# Substitutions in a nanobody against a cyanobacterial acyltransferase

The target was an acyltransferase family protein from Cyanophyceae.

Target sequence: MGSFAAFSANSALSWPPDPRTLAQLLLTLFQTEVWVEGKEHVPAGPLVVVSNHRSFLDAPVLIAGLDRPIRFACHYYLAQVPLLREIALALDCIPLKQGSRQQIHFFRQAQASLAAGVGVGIFPEGAEQITRETSPGEVGRFQPGFAHLALAAAVDPLPILPVAVWAQEEWRGMDIPMAFFRWFDPTEPRFQQEGGHPVVLYRRVVLRVGSPLWVGRKQRQGSRRERMQVIQELTAAAREQVRLGLAER

Starting nanobody, numbered sequentially along its chain: EVQLVESGGGLVQPGGSLRLSCAASGFTYNIFLASWVRQAPGKGLEWVATIDTEQMGVDYVDSVKGRFTISRDNAKKSLYLQMNSLRAEDTAVYYCAADQMMMRVELKASVYRGQGTLVTVSS

Folding the sequences together gives this model.
């Protein structure tokens, strides 16, 4: 009851709400129903969650469904748009901008989060996937950044948790013109294309939690070539778990 | 300045008990998640326990369940780890960590970790 509300005596006056509370409020606002299959696969402690990505609701769905504080990587352009920026901050997201200097900054924040017992979430299909029209069962190519993060992390052992976000019932909103996003970031190459950014909202979604892929000392030892092989294997295994979750009836 | 300061480490015999404390200061916003993590000599960082200050949950790594208890004291802005039935494998530097609620983009970090306190379990 109130004794666990916060370290601070001022917890009742704090805003914004806990990221999980905000995720639940967003799902209520959008009338999104979430079911979870395989929740027993979710390990305790810090983890790297990876999933397919079709909607800005994916992070709230995963945070609420897994019932865990997970800091998701979010595309930098959301941080440029008023209101969306404040929502991303309140969800405890870690902004990701393309470029080597910005990727280093993201990795450091993600590593610090894992070392503090906080989960990190990554959508390894990349930002390009969410800007395309996709079907609920579709999964794109996974970039290996989450596996690099897991191997470099100080936490030992560290699980990578693949989760399929399967939209059982969805609504497709009006596309957002790319000109709108260009107004906030005119240098982003993805906003230079014609057309609009699709909007997918879930009415009913099933999270299908795959088997954790554990990263420990054995995965981190060895030559550079051997570690790159591990990264490729983890990337392929995570994608396959998501693909199987999306293929399940 | 945001600080997490651990204390209460020391030398204890197997089967003994210790209580670790973590004092939090300088946080702009409420801490919603706090953890203990540990690092044994020559090993990686191991998560030990987490307390969820908003949803009143606790969780522990399997190896310490039933022996360790995480708790907090809002009035003292402190986090505690009561460690009972200590074993040699519990020997490590123990770190307190916290995640605070974010309200503004210019915040430097939401996540902080202290400098650690050494626990040695030895005959």
């Amino acid at each position: 009851m109130g004794s666990f509300a916060a370290f601070s005596a001022n917890s009742a006056l704090s805003w914004p709400p806990d990221p999980r509370t905000l995720a639940q409020l967003l799902l209520t606002l959008f009338q999104t129903e979430v079911w979870v299959e395989g929740k027993e696969h979710v390990p305790a402690g810090p983890l790297v969650v990876v999933s397919n990505h079709r909607s800005f609701l994916d992070a709230p769905v995963l945070i609420a469904g897994l019932d865990r504080p997970i800091r998701f990587a979010c595309h930098y352009y959301l941080a440029q748009v008023p209101l969306l920026r404040e929502i991303a901050l309140a969800l405890d997201c870690i902004p990701l901008k393309q470029g080597s200097r910005q990727q280093i900054h993201f990795f450091r924040q993600a590593q610090a989060s894992l070392a503090a017992g906080v989960g990190v979430g990554i959508f390894p299909e990349g930002a390009e996937q969410i800007t395309r029209e996709t079907s609920p069962g579709e999964v794109g190519r996974f970039q290996p950044g989450f596996a690099h993060l897991a191997l470099a992390a100080a936490v030992d052992p560290l699980p990578i948790l693949p989760v399929a976000v399967w939209a059982q019932e969805e609504w497709r909103g009006m596309d957002i013109p790319m000109a709108f996003f260009r107004w906030f970031d005119p240098t982003e190459p993805r906003f230079q294309q014609e057309g609009g950014h699709p909007v997918v909202l879930y009415r009913r979604v099933v999270l299908r939690v795959g088997s954790p892929l554990w990263v420990g000392r054995k995965q981190r030892q060895g030559s550079r070539r051997e570690r790159m092989q591990v990264i490729q294997e983890l990337t392929a295994a995570a994608r396959e778990q998501v693909r199987l979750g999306l293929a399940e009836r | 300045e945001v600080q997490l300061v651990e204390s209460g480490g020391g030398l204890v015999q197997p089967g003994g008990s210790l209580r670790l404390s973590c004092a939090a200061s300088g946080f702009t916003y409420n801490i919603f998640l706090a953890s203990w993590v540990r690092q044994a000599p020559g090993k990686g960082l191991e998560w030990v326990a987490t307390i969820d200050t908003e949803q009143m949950g606790v969780d522990y790594v399997d190896s310490v369940k039933g022996r360790f208890t995480i708790s907090r004291d809002n009035a003292k802005k402190s986090l505690y780890l009561q460690m009972n039935s200590l074993r040699a494998e519990d020997t490590a530097v123990y770190y307190c960590a916290a995640d605070q609620m974010m309200m503004r983009v210019e915040l430097k970090a939401s996540v902080y970790r202290g400098q650690g306190t050494l626990v040695t379990v030895s005959s």

No binding was measured for this account; every structure and outcome is a prediction.

## I51M, D99I and V105K

The prediction for I51M, D99I and V105K together was greatly impaired binding relative to the starting design. In the binder's CDR3 loop, Asp99 had rested against target Val118, near the like charge of target Asp92, while Val105 had lain against target Arg85. The candidate bound in a different pose, with Ile99 on target Phe184 and Pro186 and Lys105 only grazing target Tyr77 and Thr131. Position 51, in CDR2, made no lasting contact in either form. No single substitution could be blamed, and none was kept.

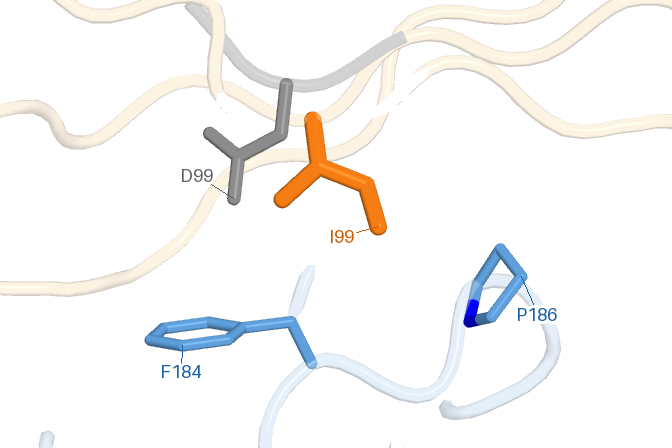
D99I beside target Phe184 and Pro186, with the old binder laid onto the new pose, the old side chain in gray, the new one in orange and target residues in blue. Only one of the repeated predictions is pictured each time, with dashes for its possible hydrogen bonds; the description keeps to bonds found in a majority of the models.

## I31S, F32Y and Q55G

For the binder carrying I31S, F32Y and Q55G, predicted association was strongly disfavored relative to the starting design. Ile31 and Phe32 of CDR1 had leaned on target Phe7 and Pro19, respectively, and Gln55 of CDR2 on target Arg20. Serine and glycine offer less surface for such packing, but the candidate could not be placed reliably on the target, so the cause remained uncertain. The starting design was retained.

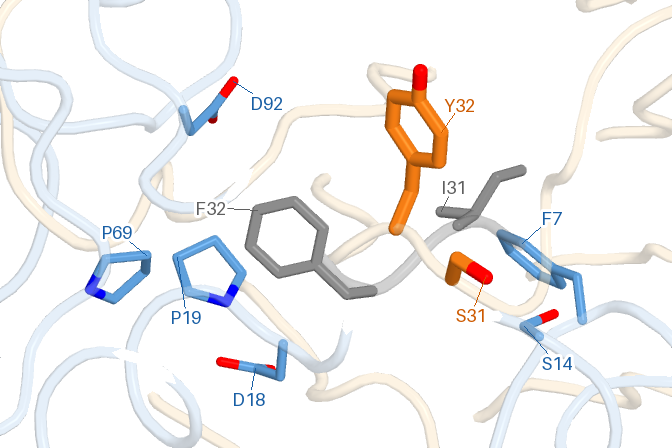
F32Y and I31S laid onto the earlier design's pose, near target Phe7, Asp18, Pro19 and Asp92.

## S35I

S35I was predicted to reduce binding sharply, and was not kept. The binder's Ser35, at the end of CDR1, had formed a hydrogen bond to the backbone of target Ala116; with isoleucine, no dependable binding geometry emerged. Isoleucine has no hydroxyl and is considerably larger, so it probably both removed the bond and crowded a close approach to the target's main chain.

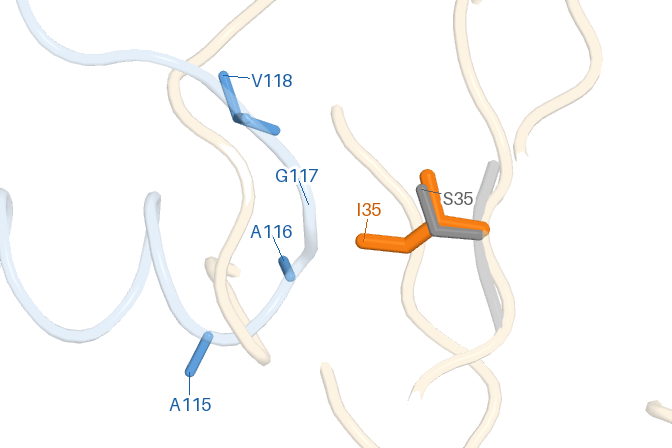
S35I superimposed on the earlier design's pose, beside target Ala115, Ala116, Gly117 and Val118.

## I31V

Modelling of I31V indicated impaired binding, leaving the starting design in place. The binder's Val31 still met target Phe7, as isoleucine had, but contacts changed elsewhere. Binder Met101 gained packing against target Pro19 and Ala90, while binder Gln55, Asn74 and Met102 parted from target Arg20, Phe7 and Leu89, respectively. Removing one carbon apparently altered the fit well beyond CDR1.

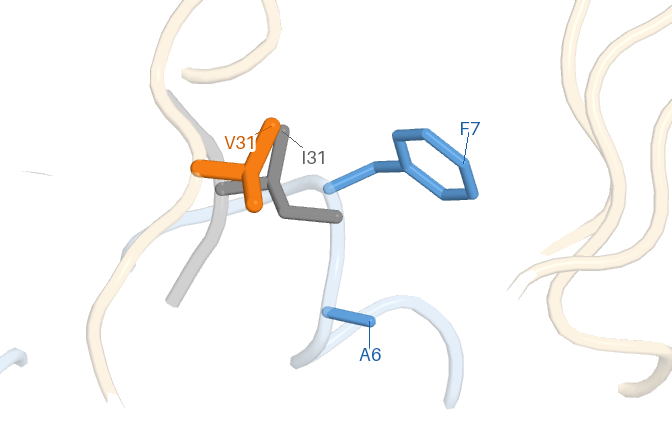
I31V beside target Ala6 and Phe7.

## E54S, Q55G and L107P

With E54S, Q55G and L107P, computed association was favored over that of the starting design. In CDR2, Glu54 had lain against target Asp18 and Gln55 against target Arg20. Neither replacement held a lasting contact, nor did CDR3 position 107 before or after. The pose shifted, separating binder Asn74, Asp99 and Met102 from their packing partners, target Phe7, Val118 and Leu89.

Lost contacts hardly explain a gain. Removing a carboxylate from beside target Asp18 may have eased repulsion, and proline may have stiffened CDR3, but neither effect was isolated. The candidate became the best design so far, and all three substitutions were carried forward.

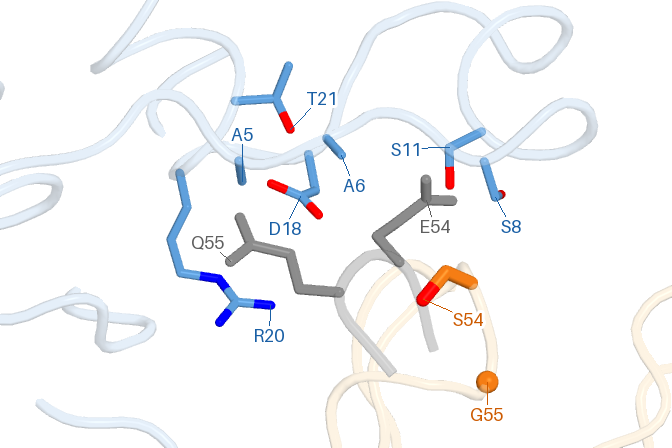
E54S and Q55G with target residues including Asp18, Arg20 and Thr21.

## V111D

Relative to the best design so far, V111D greatly reduced predicted binding and was discarded. Val111 of CDR3 had packed against target Ser113, whereas the candidate found no well-defined position on the target. A carboxylate is costly to strip of water, which may have made it unsuitable for a site previously filled by a small nonpolar group.

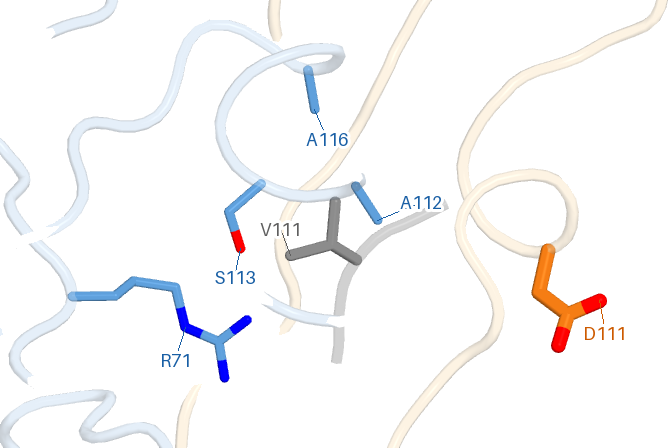
V111D laid onto the earlier design's pose, near target Arg71, Ala112, Ser113 and Ala116.

## F32W

The computed result for F32W was improved binding. The binder's Phe32 had by now been resting on target Pro19 and Asp92. Tryptophan preserved both contacts, extended to target Asp18 and Pro69, and formed a hydrogen bond with Asp92. Proline rings pack well against aromatic faces, and the broader indole, with its polar NH, plausibly suited this patch of prolines and acidic residues. F32W joined the best design so far.

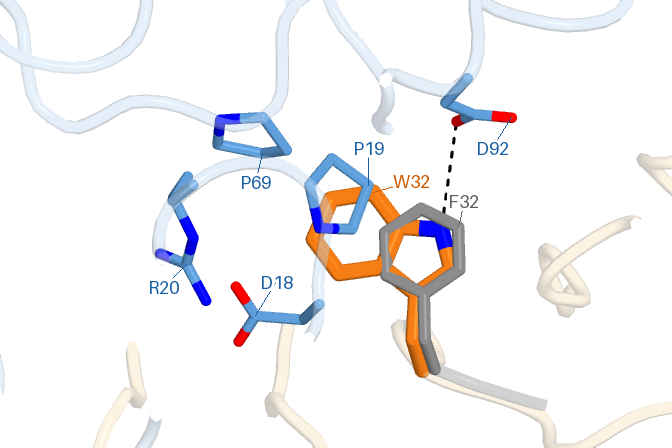
F32W among target Asp18, Pro19, Arg20, Pro69 and Asp92.

## S110F

For the S110F candidate, modelled association was heavily disfavored relative to the best design so far. Ser110 of CDR3 had been hydrogen-bonded to target Arg71. Phenylalanine, whose side chain cannot replace that bond, found no stable partner, and binder Met101 also lost its contact with target Asp18. A specific polar interaction seemed to have been exchanged for unused bulk, and serine was retained.

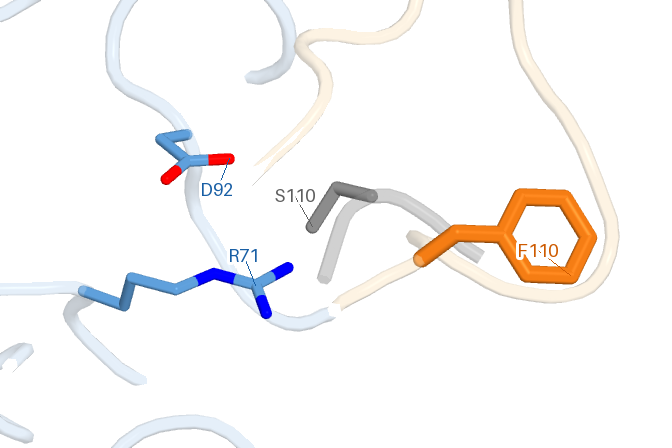
S110F with target Arg71 and Asp92.

## S35L, M103E and V105N

Together, S35L, M103E and V105N were expected to weaken binding severely, and none was carried forward. The binder's Ser35 had bonded to the backbone of target Ala116, while in CDR3 Met103 had covered target Pro16 and Val105 had touched target Arg85 and Leu89. No trustworthy complex was obtained. Each substitution reversed the polarity of a contacting side chain, so any of them could have contributed.

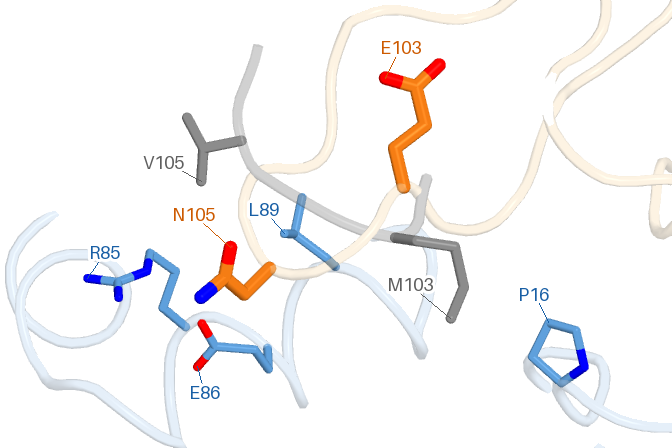
V105N and M103E superimposed on the earlier design's pose, near target Pro16, Arg85, Glu86 and Leu89.

## D99E

The prediction for D99E was markedly impaired binding. The longer side chain in CDR3 gained a salt bridge to target Arg71 but, like aspartate, stayed close to the negative charge of target Asp92. Binder Val105 picked up a contact with target Ala79. Against this, binder Trp32 lost its hydrogen bond to Asp92, and binder Met101 and Val111 came away from target Asp18 and Ser113. The new ion pair apparently did not repay the disturbance around it, and Asp99 stayed.

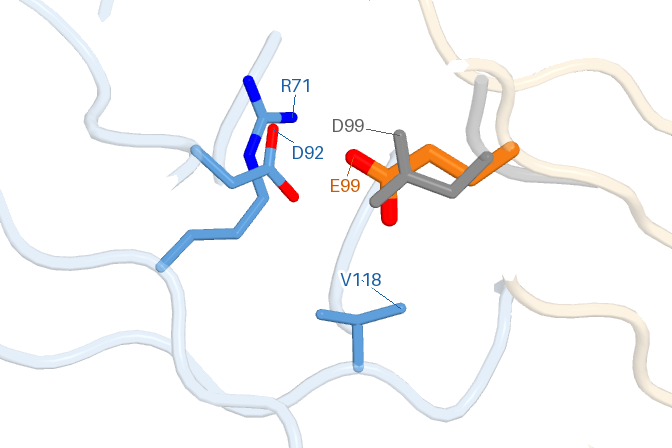
D99E beside target Arg71, Asp92 and Val118.

## M102F

Association of the binder carrying M102F was predicted to be much less favorable than that of the best design so far. Met102 of CDR3 had only brushed target Leu89 and Ala90. Phenylalanine made no persistent contact, and binder Val105 lost its packing against Leu89. The rigid ring may have unsettled the loop, although these modest changes did not account for the size of the effect. Methionine was kept.

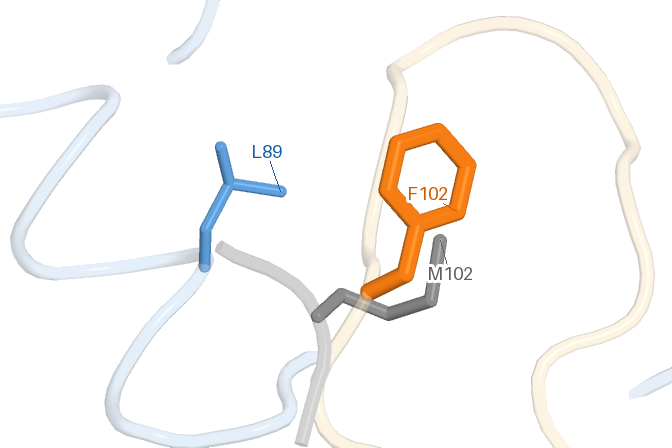
M102F with target Leu89.

## G57D

G57D reduced computed binding and was not adopted. Gly57 of CDR2 had made no regular contact, whereas aspartate formed a salt bridge with target Arg20. However, binder Asp52 lost its own bridge to that arginine, and binder Trp32 lost packing against target Asp92. The added charge seemed to have competed for a partner that was already engaged.

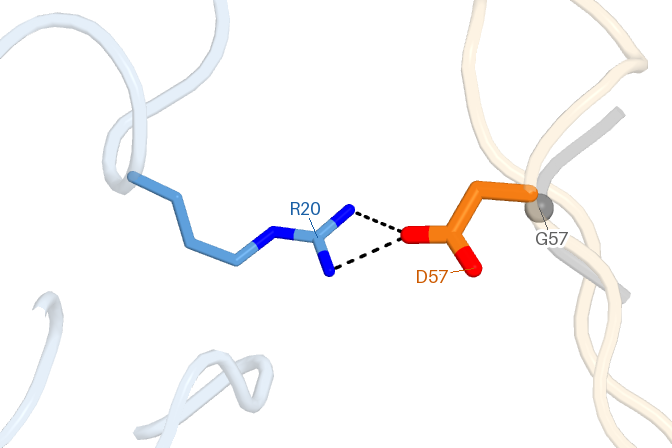
G57D beside target Arg20.

## W32Y, D99S and Q100E

Modelling of W32Y, D99S and Q100E gave impaired binding, and the set was dropped. Of the target contacts made by binder Trp32, tyrosine kept only Pro19. In CDR3, Ser99 removed the like charge near target Asp92 but merely skimmed target Ala116 and Val118, and Glu100 gave up glutamine's faint contact with Asp92. Binder Met101 also left target Asp18. Lost packing may have outweighed any electrostatic relief, though the share of each substitution was unresolved.

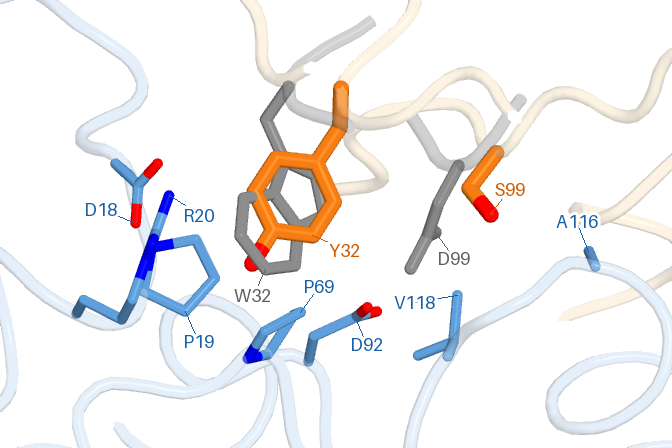
W32Y and D99S with target residues including Pro19, Asp92, Ala116 and Val118.

## S35K, Q100L and V105Y

With S35K, Q100L and V105Y, predicted association was strongly disfavored, and the best design so far stood. Binder Ser35 had bonded to the backbone of target Ala116, Gln100 had lightly touched target Asp92, and Val105 had sat against target Arg85 and Leu89. The candidate's placement was too uncertain to assign new contacts. The same had happened with isoleucine and leucine at binder position 35, suggesting limited room there, although only isoleucine had been tested alone.

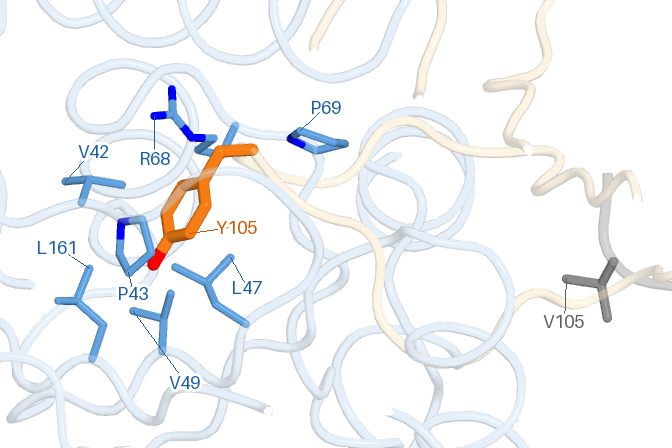
V105Y laid onto the earlier design's pose, with target residues including Val42, Pro43, Leu47 and Arg68.

## S35T, D59E and S110E

The combination of S35T, D59E and S110E greatly reduced modelled binding and was set aside. Binder Thr35 preserved the backbone hydrogen bond to target Ala116 and added packing there. In CDR2, Glu59 formed a salt bridge with target Arg68, where aspartate had only grazed target Ala44 and Gly45. Binder Glu110, despite its complementary charge, lost serine's hold on target Arg71. Binder Trp32 and Leu45 also lost packing against target Asp92 and Val155. The missing bond to Arg71 recalled S110F and was a plausible, though unproven, cause.

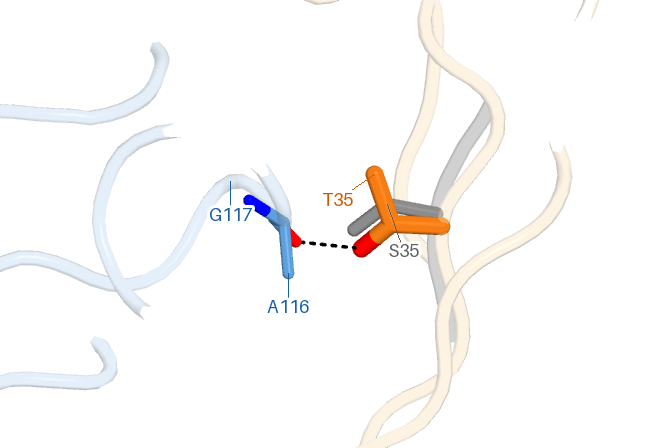
S35T beside target Ala116 and Gly117.

## W32Y, M101N and V111D

The computed result for W32Y, M101N and V111D was severely impaired binding, and none was retained. Binder Trp32 had spanned target Asp18, Pro19, Pro69 and Asp92; binder Met101 had lain along target Pro16 to Pro19; and binder Val111 had met target Ser113. No reliable arrangement replaced these contacts. V111D alone had produced a similar result in an earlier background and may have been sufficient here.

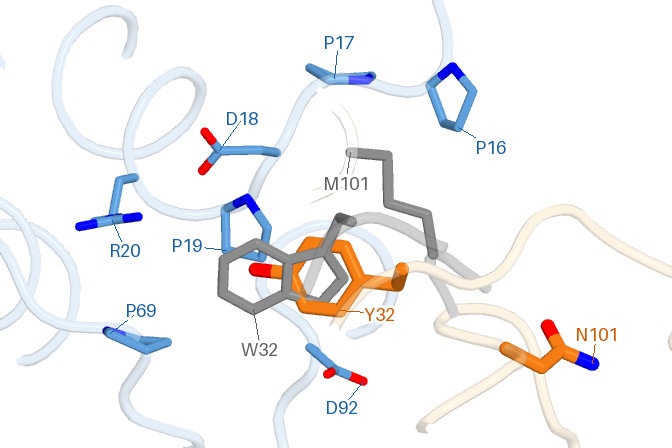
W32Y and M101N with target residues including Pro16, Pro17, Asp18, Pro19 and Asp92.

## W32Y

For the binder carrying W32Y alone, predicted association was about on par with the best design so far. Binder Tyr32 packed against target Asp18, Pro19 and Asp92, without tryptophan's contact with target Pro69 or its hydrogen bond to Asp92. Those interactions therefore appeared dispensable. Both rings carry a polar group and reached Asp18, as phenylalanine had not, which may better explain the gain from F32W. Tryptophan remained in place.

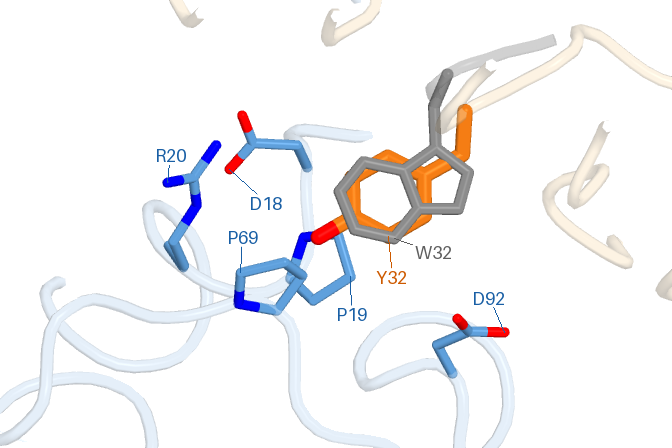
W32Y among target Asp18, Pro19, Arg20, Pro69 and Asp92.

## The resulting design and the target's preferences

The best design overall carried F32W, E54S, Q55G and L107P. It was predicted to bind better than the starting nanobody, through a confidently modelled interface.

Final sequence: EVQLVESGGGLVQPGGSLRLSCAASGFTYNIWLASWVRQAPGKGLEWVATIDTSGMGVDYVDSVKGRFTISRDNAKKSLYLQMNSLRAEDTAVYYCAADQMMMRVEPKASVYRGQGTLVTVSS

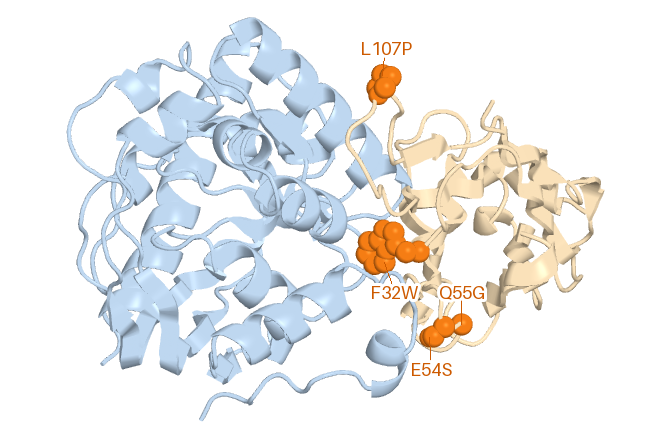
The whole final complex, with the target in pale blue, the binder in pale orange and the side chains that differ from the start as orange spheres.

The predictions favored a large aromatic residue with a polar group, tryptophan or tyrosine, at binder position 32, facing target Asp18, Pro19 and Asp92. They favored small hydroxyl side chains at binder positions 35 and 110, bonded to the backbone of target Ala116 and to target Arg71. In CDR3 they favored retaining Met102 and the nonpolar packing of Met101 and Met103 along target Pro16 to Pro19, Val105 on target Arg85 and Leu89, and Val111 on target Ser113.

Other supporting positions were never varied. Framework Leu45 packed on target Ala115, Ala154 and Val155 and made main-chain hydrogen bonds with target Ala154 and Asp156, while framework Trp47 covered target Ala44 to Pro46 and Gly117. Binder Leu33 and Ala97 met target Pro69 and Ala116, and binder Asp52 paired with target Arg20.

The predictions argued against bulky replacements at binder positions 35 and 110, phenylalanine at 102, aspartate at 111 and shortening of Ile31. They also gave no support to pursuing the target's arginines with acidic side chains at binder positions 57, 59 or 99: each new salt bridge came in a candidate that lost established contacts and was predicted to bind less well.